Q: The target is an acyl-CoA thioesterase from Verrucomicrobiota.

Target sequence: MRDQPRGELVIQTIAMPKDTNANGDIFGGWVTSQMDLGSGILAAKTAHARVVTVAMEGMSFLEPVRVGDTVSCYARVEKIGRTSMTIPVEVWVTRHMTGEERRVTHGVFTLVAVDESGSPNLERRTNDRVRMKRPLQRFSASTI

Starting nanobody binder, numbered sequentially along the chain: EVQLVESGGGLVQAGGSLRLSCVASGISLSSYILAWYRQPPGNERDWVATIVGDDEYYADSVKGRFTVSRDNAKNTLYLQMNSLEPEDTATYYCWDVQRNIWGQGTLVTVSS

Predicted starting complex, target first:
Amino acid sequence: MRDQPRGELVIQTIAMPKDTNANGDIFGGWVTSQMDLGSGILAAKTAHARVVTVAMEGMSFLEPVRVGDTVSCYARVEKIGRTSMTIPVEVWVTRHMTGEERRVTHGVFTLVAVDESGSPNLERRTNDRVRMKRPLQRFSASTI
Amino acid sequence: EVQLVESGGGLVQAGGSLRLSCVASGISLSSYILAWYRQPPGNERDWVATIVGDDEYYADSVKGRFTVSRDNAKNTLYLQMNSLEPEDTATYYCWDVQRNIWGQGTLVTVSS
């Protein structure tokens, strides 16, 4: 049986020659950066707040990404803590030459909702149910 | 000016321990998200550990062996590294995640 992507599509792009090392291989670091960006998009949407990545765990690079591949990141919110979100991410490619779709990378990202200063929202560390601080939109001169 | 300066690296035999320090100037570390990364020779920079308030996160490769902590009175982030393996050989960097400020790094070499 063929696996299916899990989660929401958060990034779709094409792997380009500028993303390669000297041997023409797509950097694993570039792939990780796409996953980070995608997890951040979902986390920020979920929290309605600025987020920062604090952990990248269980990273598995199963197959190389090749120049010309369509690279698709799928993300889902697996768990919500007091200020944190656990977001599994899968990377799938559509191979340029064959159209074959394959999962090539997966990992688990932890992102934290932060205030404008970049500090964690510690007011949500009570024994109450999980909550994310969500700043009110402010258009005053003191905010901008 | 905001600066992060790592120290405590050196040569150690496998199974040994080291404690790295990262001293901040120009900012207070008490409220920020701080991380340790490492760059093995000829390789990309890898995440090691992050501290968020009292919460600690560790890469799978270092869980149970490394401990991140901070001392707010000394404005210092620490990484205690135990049961060191040759694969831990790298330049270790501290990182202020919010401000995107890196230290200069400290070299750890673990010999067989």

A: All structures and outcomes here are computed predictions, so real binding may differ.

Q: Is changing the binder's Thr50 to Asp predicted to improve on the starting template?

A: No, it is a large step backward. Thr50, in CDR2, rests against target Val54 and hydrogen bonds to its backbone. With Asp, no reliable binding arrangement emerges, perhaps because a negative charge is costly to bury beside a hydrophobic valine.

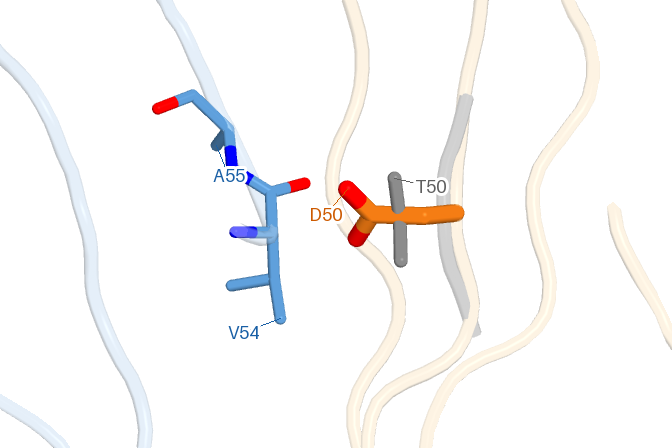
Thr50 to Asp, overlaid on the template's pose near target Val54 and Ala55, with the old side chain gray, the new one orange and target residues blue. Dashes in these pictures mark polar contacts in a single prediction; the text goes by what most predictions agree on, which may be fewer bonds.

Q: Would the binder bind better or worse after changing its Ile33 to Tyr?

A: Far worse, by prediction. Ile33, in CDR1, makes hydrophobic contact with target Val54 and Pro120, whereas the mutant cannot be placed with confidence. The aromatic ring may be too bulky for that space.

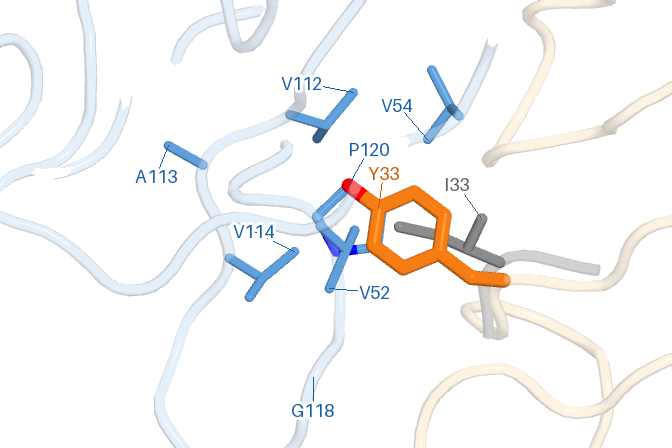
Ile33 to Tyr, overlaid on the template's pose near target Val54, Val112 and Pro120.

Q: Is changing binder Ile33 to Lys and Gln98 to Thr bad news for binding?

A: Yes, the prediction is very bad news. In the template, Ile33 meets target Val54 and Pro120, and Gln98 in CDR3 lies against target Gly118. The mutant has no dependable pose. A charge on that hydrophobic patch is a plausible cause, but the two changes cannot be separated.

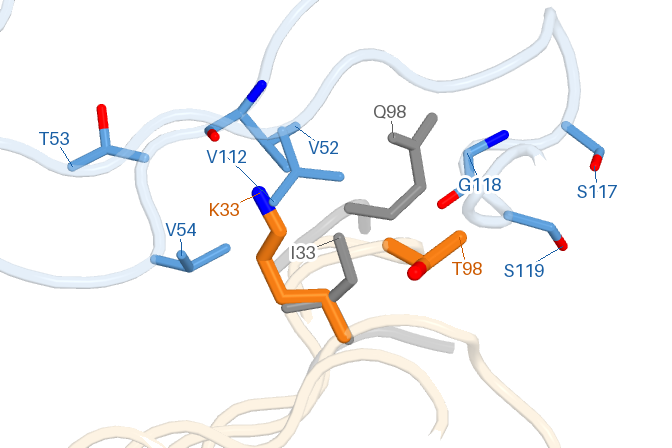
Ile33 to Lys and Gln98 to Thr, overlaid on the template's pose near target Val54, Val112 and Gly118.

Q: With its Asp54 changed to Tyr, does the binder hold on as well as before?

A: No, it is expected to hold on less well. Neither side chain at this CDR2 position keeps a steady contact with the target. The binder shifts, but the contacts do not explain the loss.

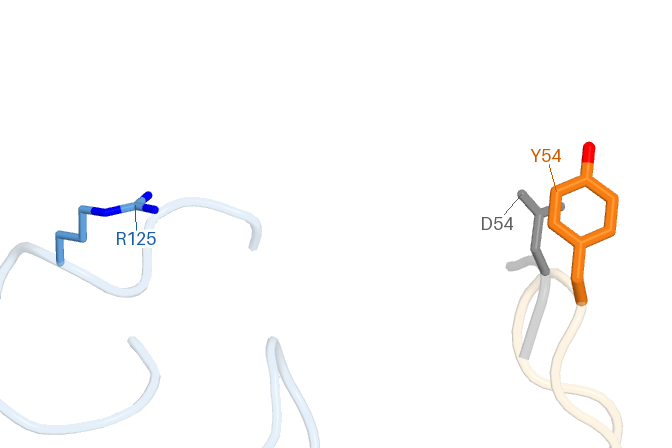
Asp54 to Tyr, shown with target Arg125.

Q: Tell me whether changing binder Ile33 to Gln leaves binding better or worse than the template's.

A: Much worse, as modelled. Where Ile touches target Val54 and Pro120, Gln yields no trustworthy complex. Its polar amide probably suits this greasy surface poorly, even without a charge.

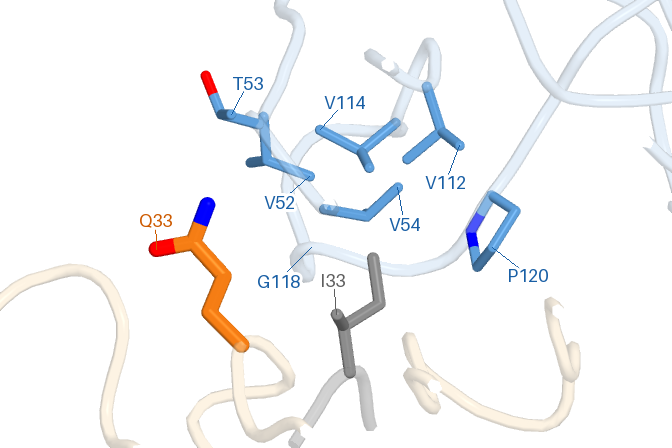
Ile33 to Gln, shown with target Val54, Val112 and Pro120.

Q: How does changing binder Thr50 to Ile affect the bound state?

A: The predicted bound state is strongly destabilised, with no clear pose. Ile branches like Thr, but it is larger and lacks the hydroxyl to bond with the backbone of target Val54. Either difference could matter.

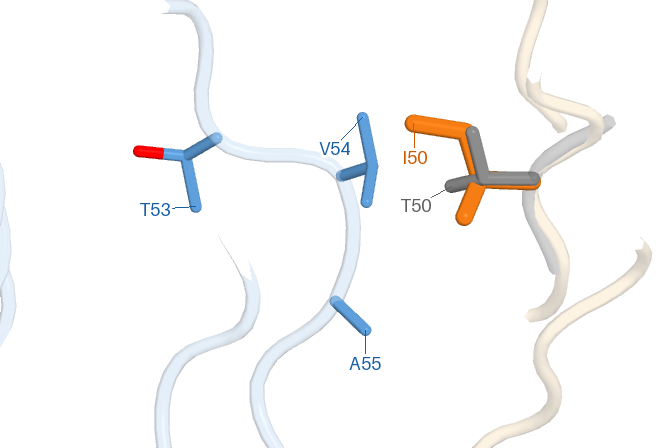
Thr50 to Ile, overlaid on the template's pose near target Thr53, Val54 and Ala55.

Q: Is changing binder Ile33 to Leu together with Gly53 to Ala an improvement?

A: No, it is predicted to be a major setback. The template's Ile33 sits against target Val54 and Pro120, while its Gly53, in CDR2, has no lasting partner. The mutant's placement is uncertain, and neither change can be blamed alone.

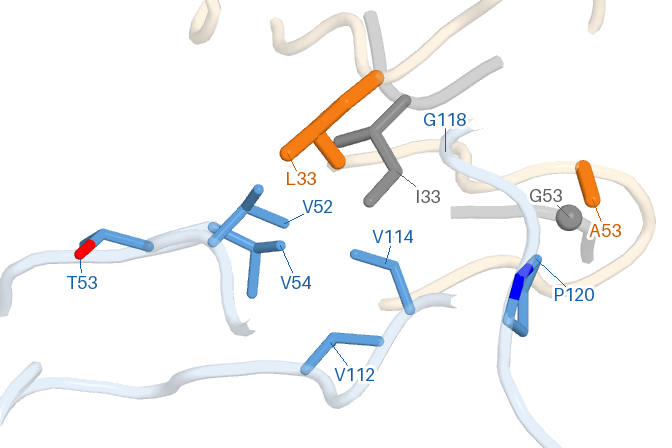
Ile33 to Leu and Gly53 to Ala, shown with target Val54, Val112 and Pro120.

Q: Would binding be better or worse after changing binder Thr50 to Arg?

A: The computed binding is far worse. Thr fits against target Val54 and bonds to its backbone, but Arg gives no convincing fit. It can donate hydrogen bonds, yet its length and charge probably do not suit a spot so near the target's main chain.

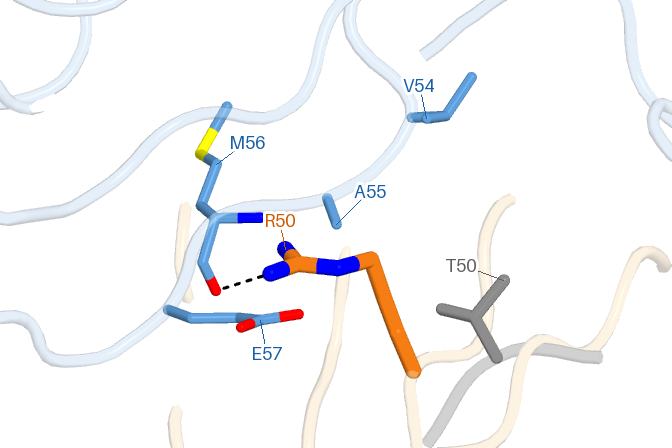
Thr50 to Arg, shown with target Val54, Ala55, Met56 and Glu57.

Q: Is changing binder Asp55 to Tyr bad news?

A: Yes, predicted binding suffers badly. Asp55, in CDR2, has no persistent contact with the target, yet the mutant lacks a reliable pose. The contacts offer no explanation.

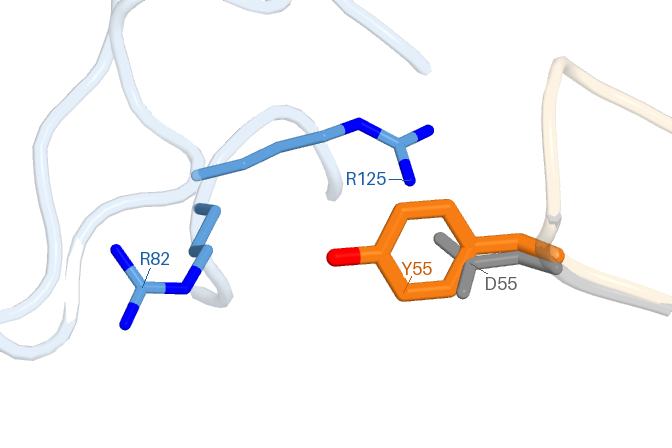
Asp55 to Tyr, overlaid on the template's pose near target Arg82 and Arg125.

Q: Does the binder hold on as well with its Leu29 changed to Val and Gly53 to Glu?

A: Yes, and it is predicted to hold on better, so this mutant becomes the template. Position 29, in CDR1, has no steady contact before or after. Gly53 has none either, but Glu53 forms a salt bridge with target Arg82, and the pose moves. That charge pairing is the likelier cause, though the changes come together.

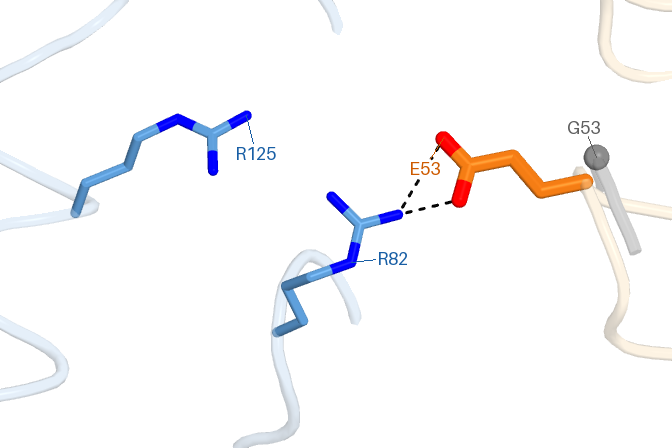
Gly53 to Glu, shown with target Arg82 and Arg125.

Q: Tell me whether changing binder Thr50 to Ile and Glu53 to Gln leaves binding better or worse than this template's.

A: Far worse, in the prediction, and the binder finds no settled position. Ile cannot make Thr's hydrogen bond to target Val54, and neutral Gln cannot form the salt bridge to target Arg82. Ile50 alone is very damaging in the earlier template, so Gln's share is unclear.

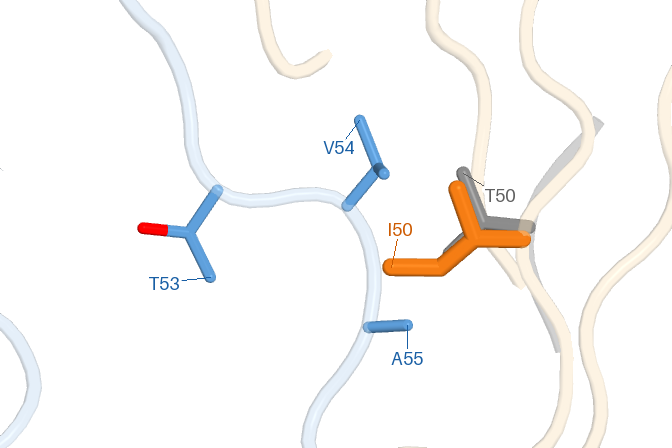
Thr50 to Ile, overlaid on the template's pose near target Thr53, Val54 and Ala55.

Q: What does changing only binder Ile33 to Leu do to the bound state?

A: The modelled bound state is greatly destabilised. In this template Ile33 touches target Val54 and Val112, while Leu keeps only Val112. The binder shifts and its Tyr57 also leaves target Val54, although its Asp60 gains a hydrogen bond to the backbone of target Met59. Leu matches Ile in size and is similarly hydrophobic, so the branching appears to matter.

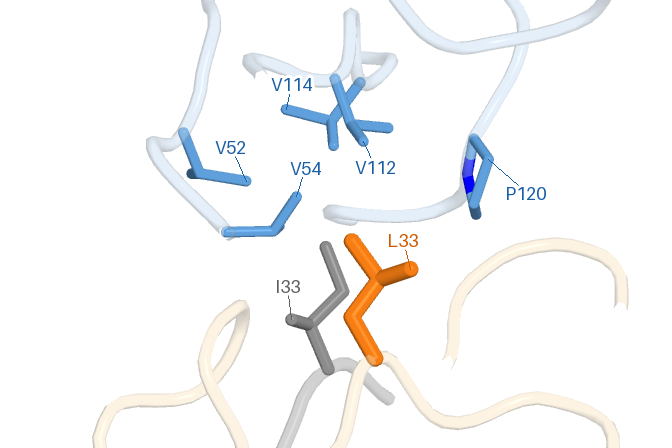
Ile33 to Leu, shown with target Val54, Val112 and Pro120.

Q: Does changing binder Glu53 to Met improve on the template?

A: No, it is a predicted step backward. The salt bridge to target Arg82 disappears, and Met leans on target Pro120 in an altered pose. This suggests that the charge pair is worth more here than the hydrophobic contact.

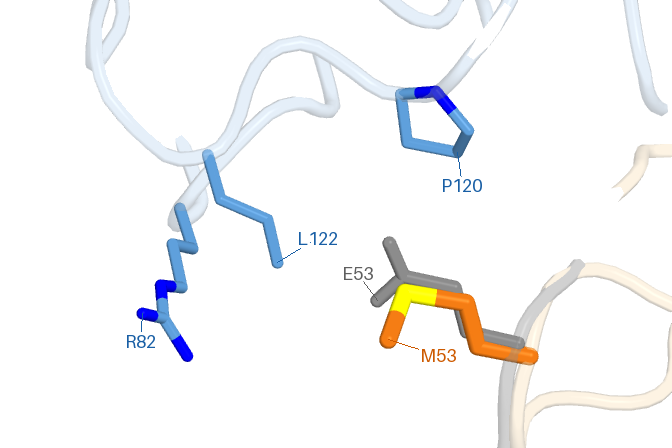
Glu53 to Met, shown with target Arg82, Pro120 and Leu122.

Q: Would the binder bind better or worse after changing its Thr50 to Val?

A: It is expected to bind far worse. Val loses the hydrogen bond and only grazes target Val54 and Ala55. The pose changes, and binder Val52 and Tyr57 come away from target Val54. New contacts from binder Glu53 to target Arg82 and Thr83 do not compensate. Since Val simply swaps Thr's hydroxyl for a methyl, the hydroxyl looks central to the fit.

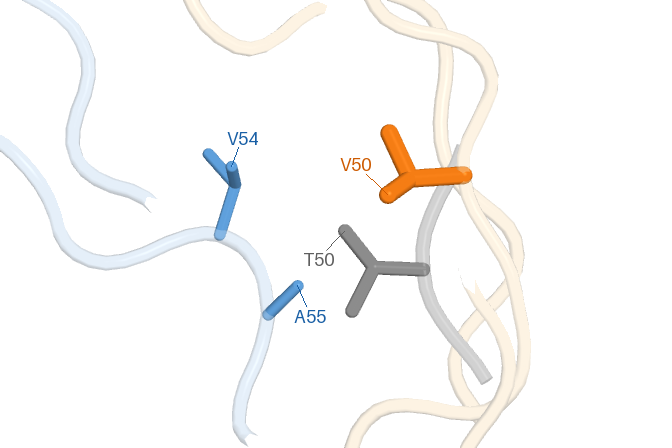
Thr50 to Val, shown with target Val54 and Ala55.

Q: Is changing binder Glu56 to Thr bad news for binding?

A: No, the prediction is good news, and Thr56 joins the template. Neither residue at this CDR2 position touches the target consistently. The binder repositions, but no direct contact accounts for the gain.

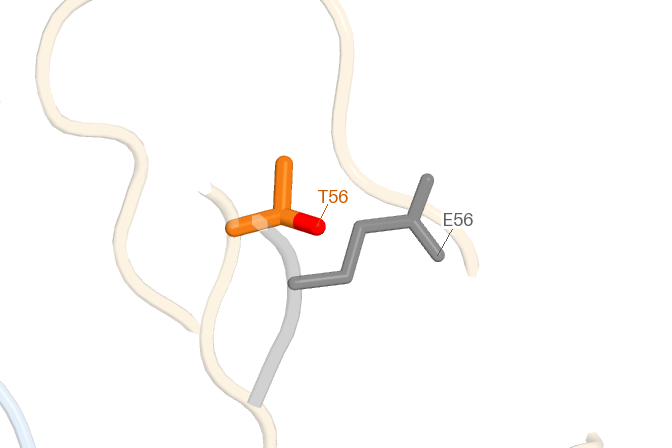
Glu56 to Thr, with no target residue close enough to be drawn.

Q: Does the binder still hold on as well after changing its Gln98 to Ile?

A: Yes, and its predicted hold is better, so the change is kept. Like Gln, Ile bonds through its backbone to target Arg50 and lies against target Val114 and Gly118. It also reaches target Val52, while the binder's own Val52 gains contact with target Val112. A hydrophobic side chain probably suits these valines better than an amide does.

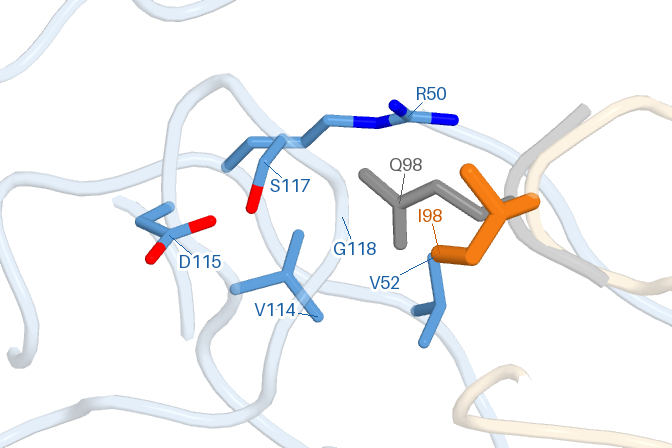
Gln98 to Ile, shown with target Arg50, Val52, Val114 and Gly118.

Q: Which design is best overall?

A: The one combining Leu29 to Val, Gly53 to Glu, Glu56 to Thr and Gln98 to Ile. It is predicted to bind far better than the start, with a confidently modelled interface.

Final sequence: EVQLVESGGGLVQAGGSLRLSCVASGISVSSYILAWYRQPPGNERDWVATIVEDDTYYADSVKGRFTVSRDNAKNTLYLQMNSLEPEDTATYYCWDVIRNIWGQGTLVTVSS

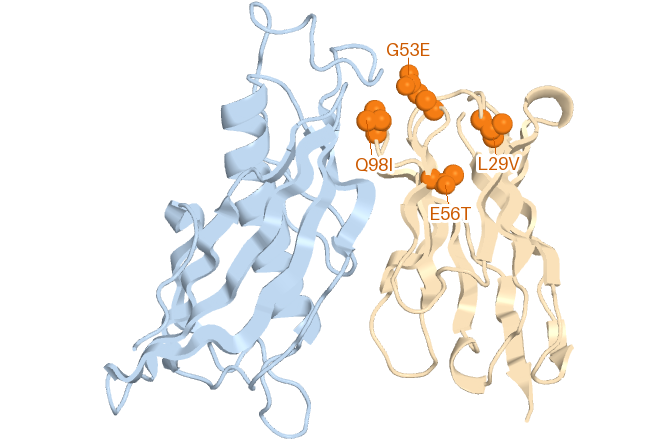
The whole final complex, with the target pale blue, the binder pale orange and side chains that differ from the start as orange spheres.

Q: What does this target want from a binder?

A: The predictions favor close hydrophobic packing around target Val54, supplied by binder Trp47, Val52 and Tyr57, with the small, hydroxyl-bearing Thr50 bonding to the target's backbone. They also favor an acidic side chain at binder position 53, facing target Arg82, and a hydrophobic one at 98, beside target Val52 and Val114. Thr is preferred to Glu at 56, for unclear reasons. In the framework, binder Lys63 pairs with target Glu57 and binder Asp60 bonds to the backbone of target Gly58, though no mutant tests these residues, or binder Trp47, Val52 and Tyr57.

The predictions argue against charged or purely hydrophobic residues at binder position 50, and against Tyr in place of binder Asp54 or Asp55. They also favor keeping Ile33: although it is not among the final design's steady contacts, every replacement tried fares far worse, even Leu.